# Designing a minibinder against a Streptomyces I36 peptidase inhibitor

The target is a family I36 peptidase inhibitor from Streptomyces sp. CB02923.

Target sequence: MGAGPALAAPGAYVTVGYGINACESGKLCLYKDVNHNSRATHAVMLTNRNVNSLSNYEFDNKASSYVNRSGRVVTLYKGQLHKGAEMTLDPGNRARVFPTGWDDTITSIKFH

Starting minibinder, 85 residues: QSEEERRLAREMGGMSLEEMRELVEKASKASGKEFDELAEELYKTHPSLFPKNDDKRSKKDIKKDMKEIVRVMRIRLKQMQEEQQ

Co-folded model of the target and the binder:
């Protein structure tokens, strides 16, 4: 890989934030709280690449809302290493809550 | 100051990288009352890290917010440190 902009944000990282605008362009964003952390300070997990385990960011089983600004189809998994039950997010999809049974279950992420 | 450090400060309520490191270190060593005081100070000095709420945010809620802020800052700082190695 060549030297991309040395000043670019990491491809995958966790931060604090709230609202849709906490999701950087080009990223899939998972928010720890519903409604994109609108009522409390909580973690936001951002990534533009596959994540084999959100536990590396202490974010496994934490996601309660999402924004897919990556421009790509993304699959979210209940298991590590892209295993277990899955759900697919089209580009631009966002939700203030996960479907029934999916809150606090996401553990890995795959981009397509 | 690198552009990544400036971006991090914007994400963390204007707090500099060194201020973040100091806060995390102090919070990791603080107990009970010391931790509560750190949380209340952060709420006063960097309110953008906390939800906007004109109703008095309770000390319990501020403490909970502080725990999450410190947890996330520690993870983020560790990742930045590993990237420098």
């Amino acid at each position: 890989m060549g030297a991309g902009p040395a000043l670019a944000a990491p491809g995958a990282y966790v931060t604090v934030g709230y609202g849709i605008n906490a999701c950087e362009s080009g990223k899939l964003c998972l928010y720890k709280d519903v409604n994109h952390n609108s009522r409390a300070t909580h973690a936001v997990m951002l990534t533009n690449r596959n994540v084999n385990s959100l536990s590396n960011y202490e974010f496994d089983n934490k996601a309660s809302s999402y924004v897919n600004r990556s421009g790509r189809v993304v699959t979210l998994y209940k298991g590590q290493l892209h295993k277990g039950a899955e759900m697919t997010l089209d580009p631009g999809n966002r939700a203030r809550v996960f479907p029934t049974g999916w809150d606090d279950t996401i553990t890995s992420i795959k981009f397509h | 100051q690198s552009e990544e450090e400036r971006r991090l400060a914007r994400e963390m309520g204007g707090m500099s990288l060194e201020e973040m490191r100091e806060l995390v270190e102090k919070a990791s060593k603080a107990s009970g009352k010391e931790f509560d005081e750190l949380a209340e100070e952060l709420y006063k000095t960097h309110p953008s890290l906390f939800p906007k709420n004109d109703d008095k945010r309770s000390k319990k809620d501020i403490k909970k917010d502080m725990k999450e802020i410190v947890r996330v800052m520690r993870i983020r700082l560790k990742q930045m440190q590993e990237e420098q190695q």

Nothing here is measured: the structures and the effects on binding are all computational predictions.

## Candidate 1: E68M and R76G

When E68M and R76G enter the starting sequence, predicted binding declines sharply. Both sit in the binder's helix 4. E68 forms a salt bridge with target K32, rests against K32 and H42, and hydrogen-bonds to the backbone of target A43, while R76 lies against target Y13. Methionine lacks the carboxylate, and glycine removes a side chain and tends to loosen a helix. The candidate cannot be placed reliably on the target, and either mutation could be responsible.

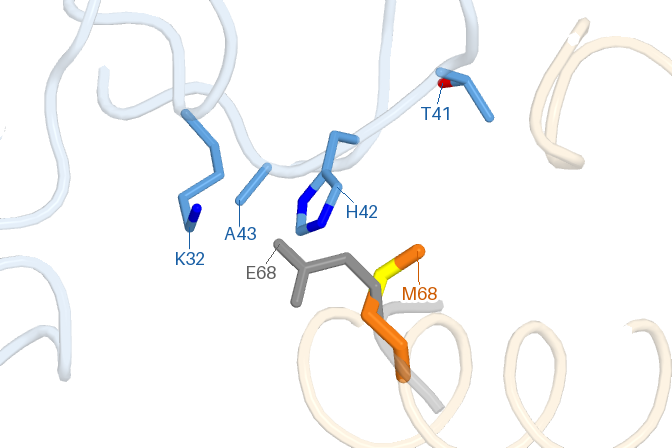
E68M beside target K32, T41, H42 and A43, with the old side chain in gray, the new one in orange and target residues in blue. These views use one predicted model apiece and draw its polar contacts as dashes; the text follows the consensus of the predictions, so the two can differ.

## Candidate 2: R76L

R76L alone makes the design a weaker binder in the prediction. Arginine lies against the ring of target Y13, but with leucine no dependable binding mode emerges. Hydrophobicity alone seems insufficient here, and the reach or charge of arginine may matter. The starting design remains the parent sequence.

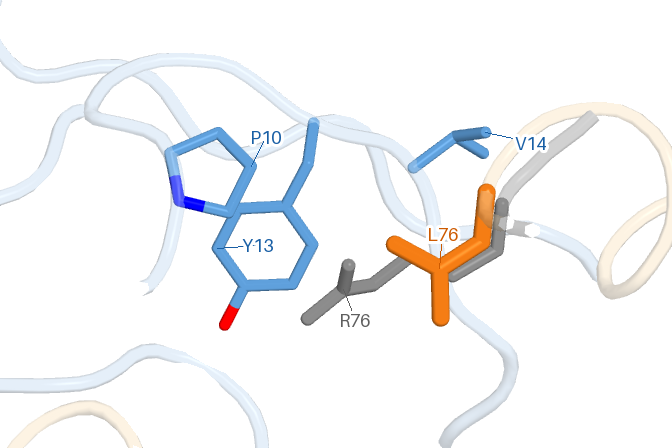
R76L with target P10, Y13 and V14.

## Candidate 3: D55E and R57M

Versus the parent sequence, the candidate with D55E and R57M is predicted to bind better. Neither new loop residue makes a lasting target contact; previously D55 makes none either, and R57 only grazes target R39 and A40. Elsewhere, binder D65 now settles against target A40. Removing a positive charge near target R39 may help the loop approach, but the two mutations are not tested separately. Both are carried forward.

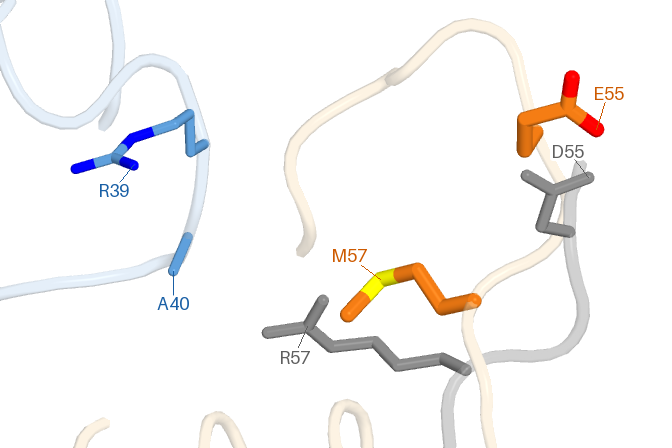
R57M and D55E with target R39 and A40.

## Candidate 4: R74A

With R74A introduced into the new parent sequence, modelled binding declines. Neither side chain at this helix 4 position holds a steady target contact in this comparison. The changes are scattered: binder E11, P51 and D65 lose their packing against target Y13, Y18 and T41 respectively, while hydrogen bonds appear from binder E11 to target T15 and from binder R71 to the backbone of target E58. This suggests a shift in seating but does not clearly explain the decline.

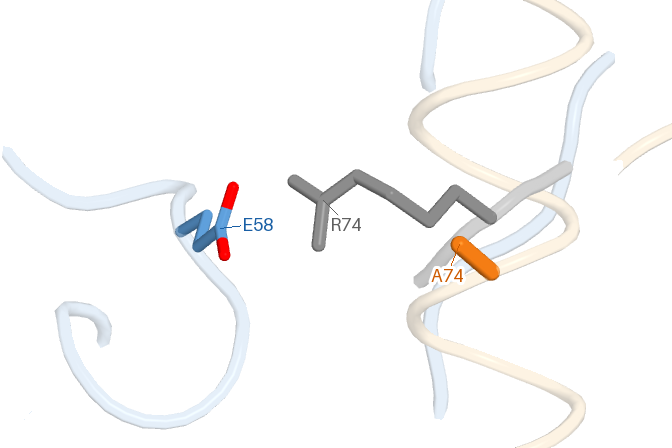
R74A with target E58.

## Candidate 5: L49T

L49T leaves the binder with much weaker predicted affinity. In the parent sequence, this loop residue hydrogen-bonds through its backbone to target T41; with threonine, no convincing complex forms in the model. Threonine has the same backbone groups, so the effect is probably indirect. A shorter, β-branched side chain may disturb the loop conformation that presents them.

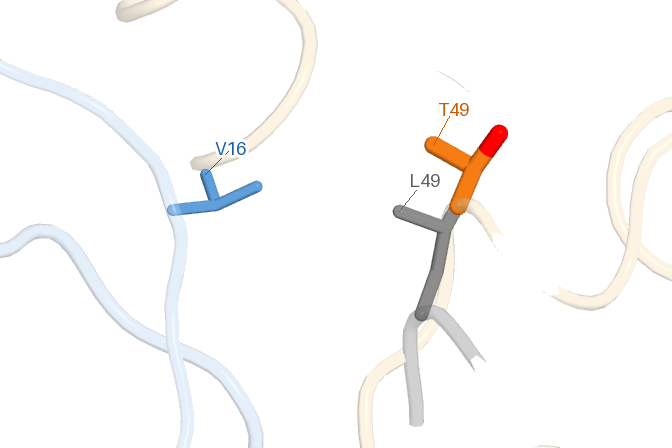
L49T with target V16.

## Candidate 6: Q79A

Compared with the parent sequence, Q79A is expected to bind far worse. From helix 4, Q79 hydrogen-bonds to the backbone of target A12 and leans on target Y13. Alanine has neither the amide nor the reach, and the binder's placement becomes uncertain. The glutamine plausibly fastens this end of the helix to the target strand.

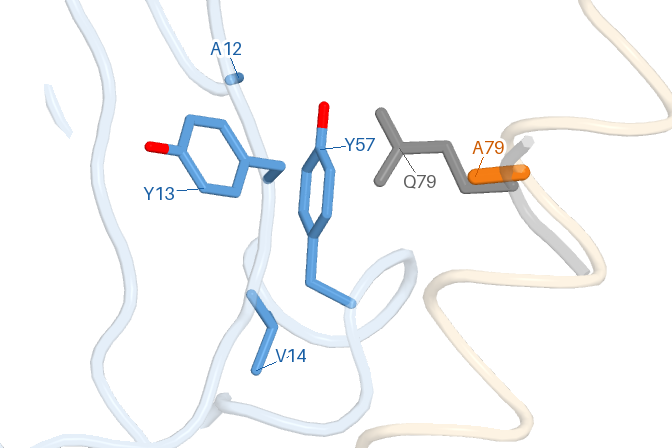
Q79A with target A12, Y13, V14 and Y57.

## Candidate 7: P51L

When P51L goes into the parent sequence, computed binding weakens. The loop proline nestles against target Y18, R39, A40 and T41. Leucine keeps these neighbours, reaches target S38 and adds a backbone hydrogen bond to T41. However, binder E11 loses both its hydrogen bond and its packing with target Y13, and binder D65 comes off target A40. The local gain may come at the expense of the wider fit.

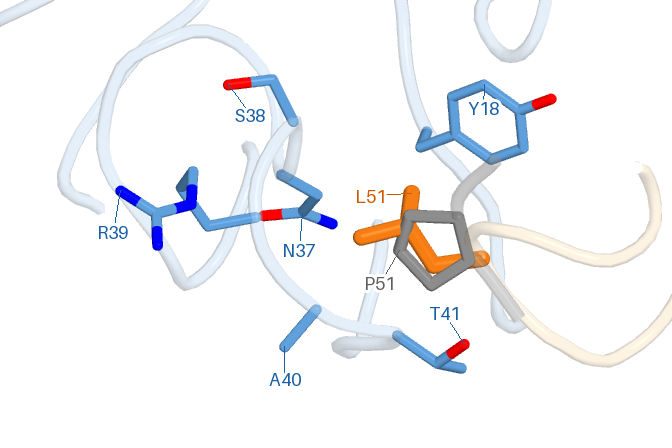
P51L with target Y18 and N37 through T41.

## Candidate 8: R74T

R74T makes the binder neither appreciably stronger nor weaker in the prediction. Threonine, like the arginine in this parent sequence, has no persistent target partner. New contacts elsewhere bring no clear benefit: binder P51 meets target S38, binder R76 hydrogen-bonds to target T15, and binder Q79 meets target Y57. Arginine thus appears replaceable, although the contacts leave open why threonine is tolerated and alanine is not. The parent sequence keeps R74.

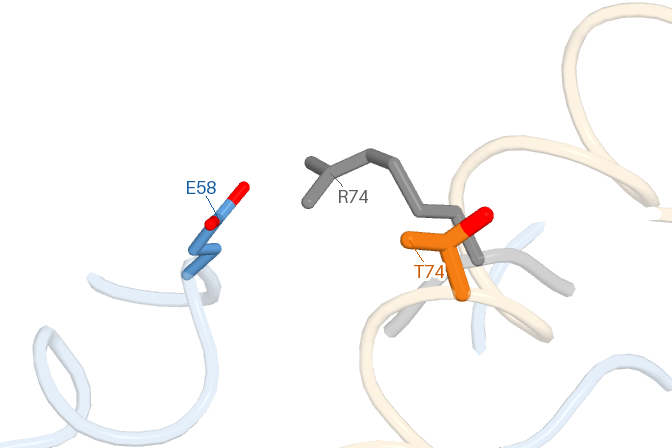
R74T with target E58.

## Candidate 9: P51A

Against the parent sequence, P51A is predicted to bind worse. Alanine still touches target Y18, A40 and T41 and gains a backbone hydrogen bond to T41, but it loses target R39, and binder I75 parts from target Y57. Since a larger and a smaller side chain both fall short, proline's restraint on the loop backbone may matter more than its size.

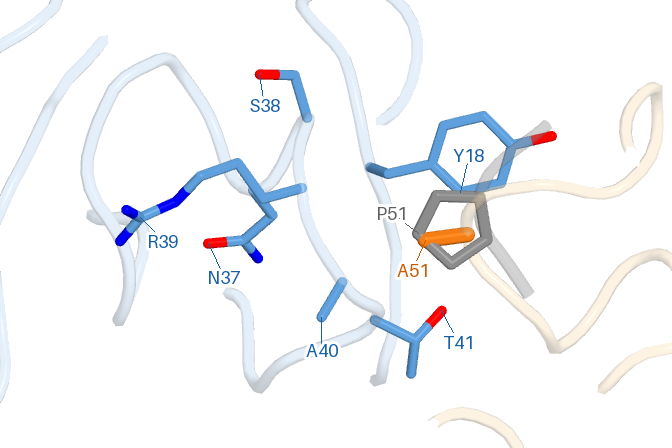
P51A with target Y18 and N37 through T41.

## Candidate 10: N53L

When N53L is introduced, predicted binding holds about steady. The loop asparagine has no stable contact with the target, and leucine only brushes target R39. The added hydrophobic surface probably finds too little to bury against, and the mutation is not retained.

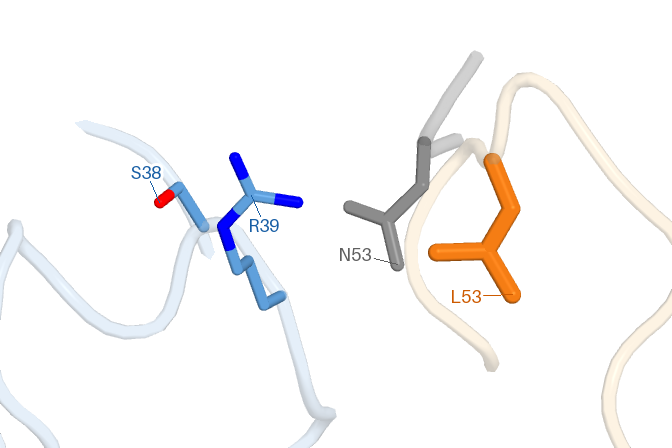
N53L with target S38 and R39.

## Candidate 11: F50R and R76L

Together, F50R and R76L make the modelled binding much weaker. In the parent sequence, the backbone of loop residue F50 hydrogen-bonds to target Y18, and R76 rests on target Y13; the candidate has no trustworthy docked arrangement. R76L is already unfavorable alone in the starting design. Exchanging an aromatic ring for a charge may also unsettle the loop, but F50R is never tested by itself.

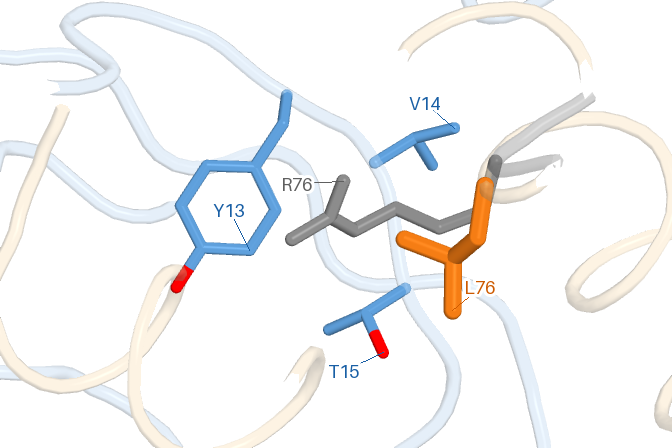
R76L with target Y13, V14 and T15, with the candidate laid onto the earlier design's pose.

## Candidate 12: M12F

Versus the parent sequence, M12F binds better in the prediction. Methionine at this loop position touches target T15, whereas phenylalanine lies against target V16, a hydrophobic partner that plausibly suits a rigid ring. Neighbouring binder E11 gives up its contacts with target Y13 for a hydrogen bond to T15, and binder E3 picks up target L7. The gain may therefore include a reseating of helix 1. F12 joins the parent sequence.

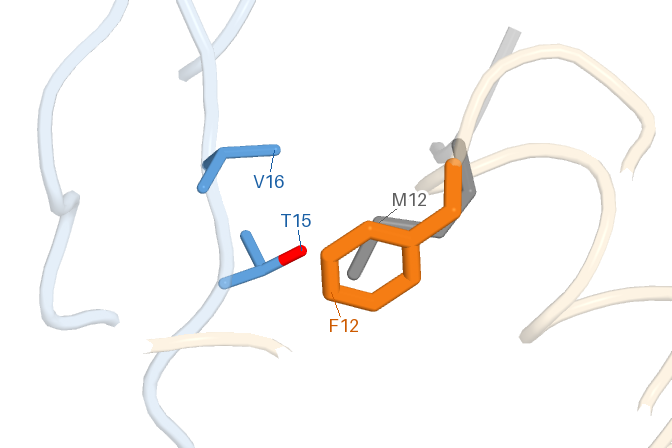
M12F with target T15 and V16.

## Candidate 13: L49I and P51I

With L49I and P51I placed in the parent sequence, computed binding declines. Binder position 49 loses its backbone hydrogen bond to target T41 and now only skims it. I51 makes its own backbone bond to T41 but lacks proline's contact with target R39. Also lost are the backbone bond from binder S48 to target Y18 and the packing of binder E3 and D65 against target L7 and A40. The result fits a loop sensitive to shape, without telling us which mutation costs more.

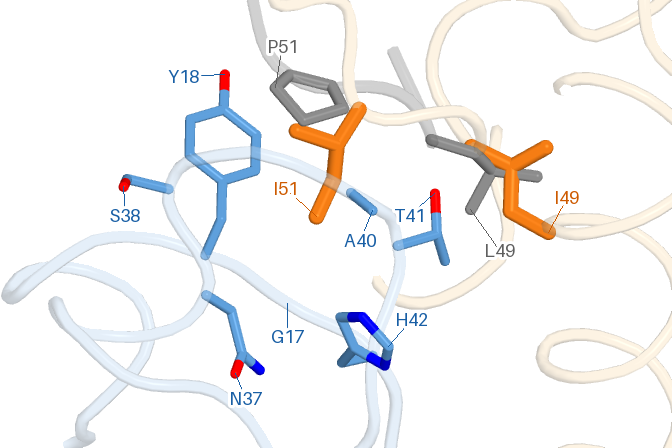
P51I and L49I with target G17, Y18, N37, S38, A40, T41 and H42.

## Candidate 14: F12K and E68L

F12K and E68L render the binder far less potent in predicted binding. Lysine puts a charge where F12 meets the hydrophobic target V16, and leucine removes the carboxylate that engages target K32 and the A43 backbone. The model settles on no reliable complex. Both mutations look chemically unfavorable, but this pairing cannot apportion the loss.

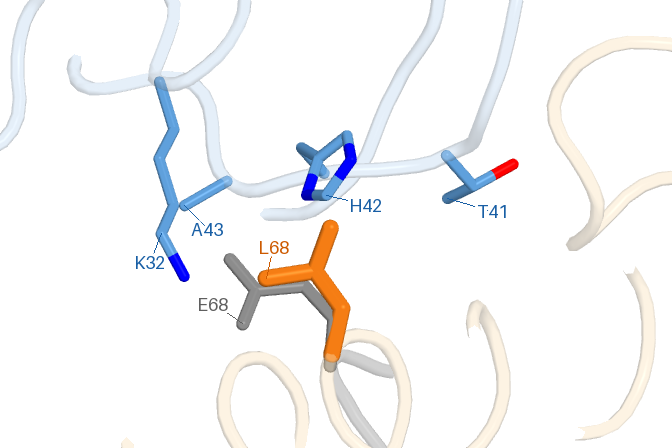
E68L with target K32, T41, H42 and A43, with the candidate superposed on the earlier design's pose.

## Candidate 15: K52G

Relative to the parent sequence, K52G is expected to bind worse. The loop lysine makes only glancing contact with target Y18, glycine makes none that lasts, and binder E3 loses target L7. These small changes explain little. Glycine's flexibility directly after P51 may make the loop harder to hold in its bound shape.

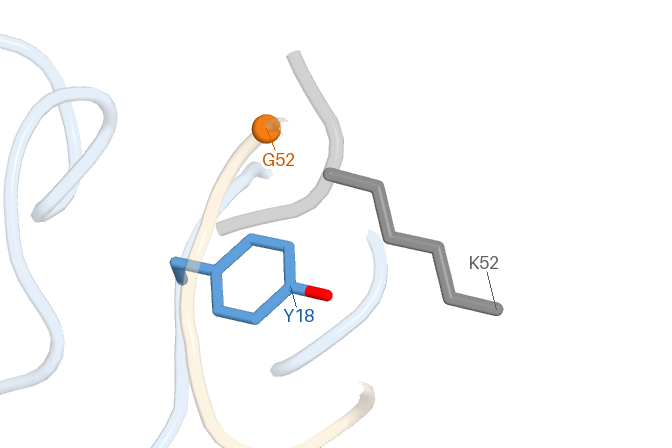
K52G with target Y18.

## Candidate 16: R7Q

When R7Q is introduced into the parent sequence, predicted binding improves. In helix 1, R7 hydrogen-bonds to the backbone of target A8 and touches target A9. Glutamine gives up that bond and lies against both alanines. Binder R76 also gains target P10, while binder E3 loses target L7. A shorter, neutral side chain may sit more comfortably along this nonpolar target loop. Q7 is carried forward.

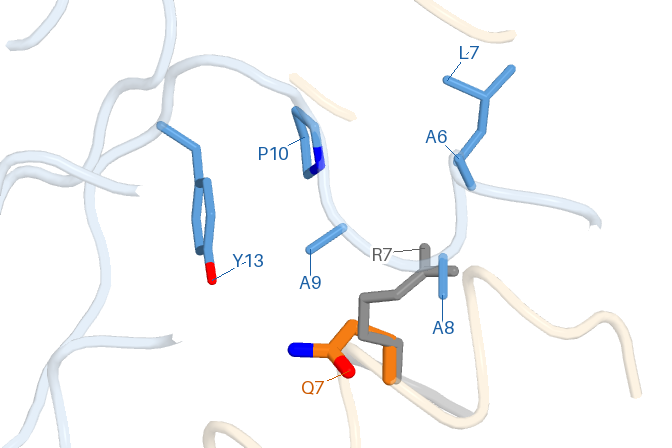
R7Q with target A6 through P10 and Y13.

## Candidate 17: R76Y

R76Y greatly weakens the binder's predicted affinity. Tyrosine keeps the contact with target Y13 but loses target P10. Binder E11 returns to Y13 and comes close to the like charge of target E24. Farther away, binder S48 loses its backbone bond to target Y18, and binder D65 loses its hold on target A40 and the T41 backbone. The ring may shift the whole binder; as with leucine, a less flexible, uncharged side chain does not stand in for arginine.

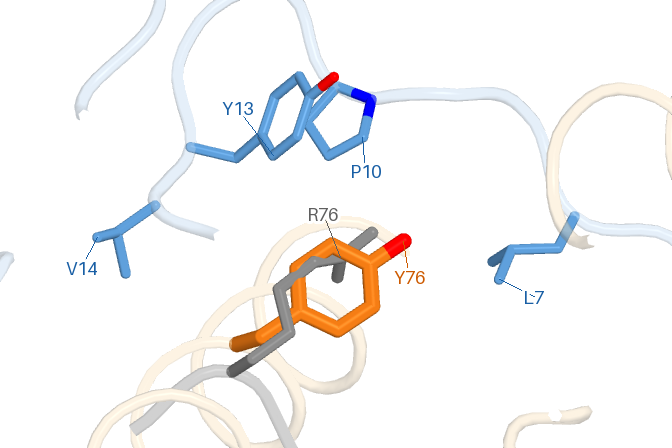
R76Y with target L7, P10, Y13 and V14.

## Candidate 18: E68L

Versus the parent sequence, E68L is computed to bind far worse. Leucine can make neither the salt bridge to target K32 nor the side-chain hydrogen bond to the backbone of target A43, and no well-defined binding mode remains. Here the mutation stands alone, so it suffices for a large loss. With the earlier paired mutations at this position, it argues that the site needs the carboxylate as well as something to pack against target H42.

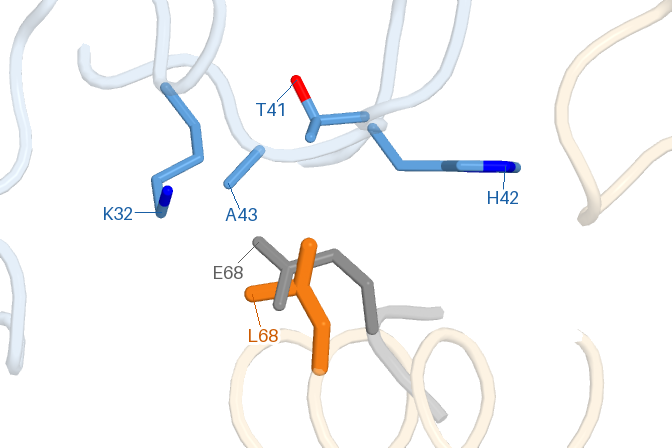
E68L with target K32, T41, H42 and A43.

## Candidate 19: Q79A

When Q79A enters the parent sequence, which now carries F12 and Q7, predicted binding declines. Alanine gives up the hydrogen bond to the target A12 backbone and the packing against target Y13, and binder I75 slips off target Y57. The penalty is milder than in candidate 6, perhaps because the changes in and beside helix 1 help keep the binder seated. Q79 stays.

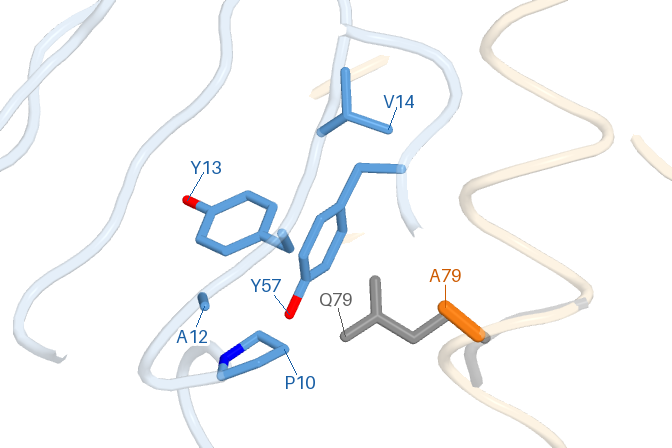
Q79A with target P10, A12, Y13, V14 and Y57.

## The resulting design and what the target wants

The best design is candidate 16, which carries R7Q, M12F, D55E and R57M and is predicted to bind far better than the start, with a confidently modelled interface.

Final sequence: QSEEERQLAREFGGMSLEEMRELVEKASKASGKEFDELAEELYKTHPSLFPKNDEKMSKKDIKKDMKEIVRVMRIRLKQMQEEQQ

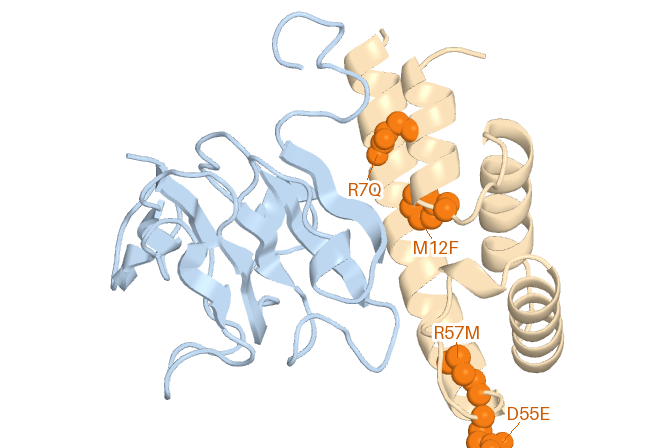
The whole final complex, with the target in pale blue, the binder in pale orange and the side chains that differ from the start as orange spheres.

The predictions favor a helix with a hydrophobic centre and polar anchors on either side. In helix 4, binder V72 covers target V14, T15, V16 and A43, binder I75 meets target V14, Y57 and E58, and binder I69 meets target T41, although no mutation tests these positions. The anchors have firmer support: glutamate at 68 for target K32 and the A43 backbone, arginine at 76 against target P10 and Y13, and glutamine at 79 for the target A12 backbone. Binder R74 forms a salt bridge with target E58 in the final model, yet threonine is tolerated there in an earlier parent sequence.

Near the binder's N terminus, the predictions prefer phenylalanine at 12 against target V16 and neutral glutamine at 7 along target A8 and A9. In the loop facing target Y18 and R39 through T41, they favor keeping binder L49, P51 and K52, probably to preserve a shape that presents backbone hydrogen bonds. Binder E55 and M57 are favored as a pair, apparently acting indirectly.

The predictions argue against replacing the polar anchors with hydrophobic or small residues, exchanging the loop proline, or putting glycine at 52 or alanine at 74, and they suggest avoiding β-branching at 49. Extra contacts at a mutated site do not ensure better predicted binding, so each mutation is best judged by what happens across the whole interface.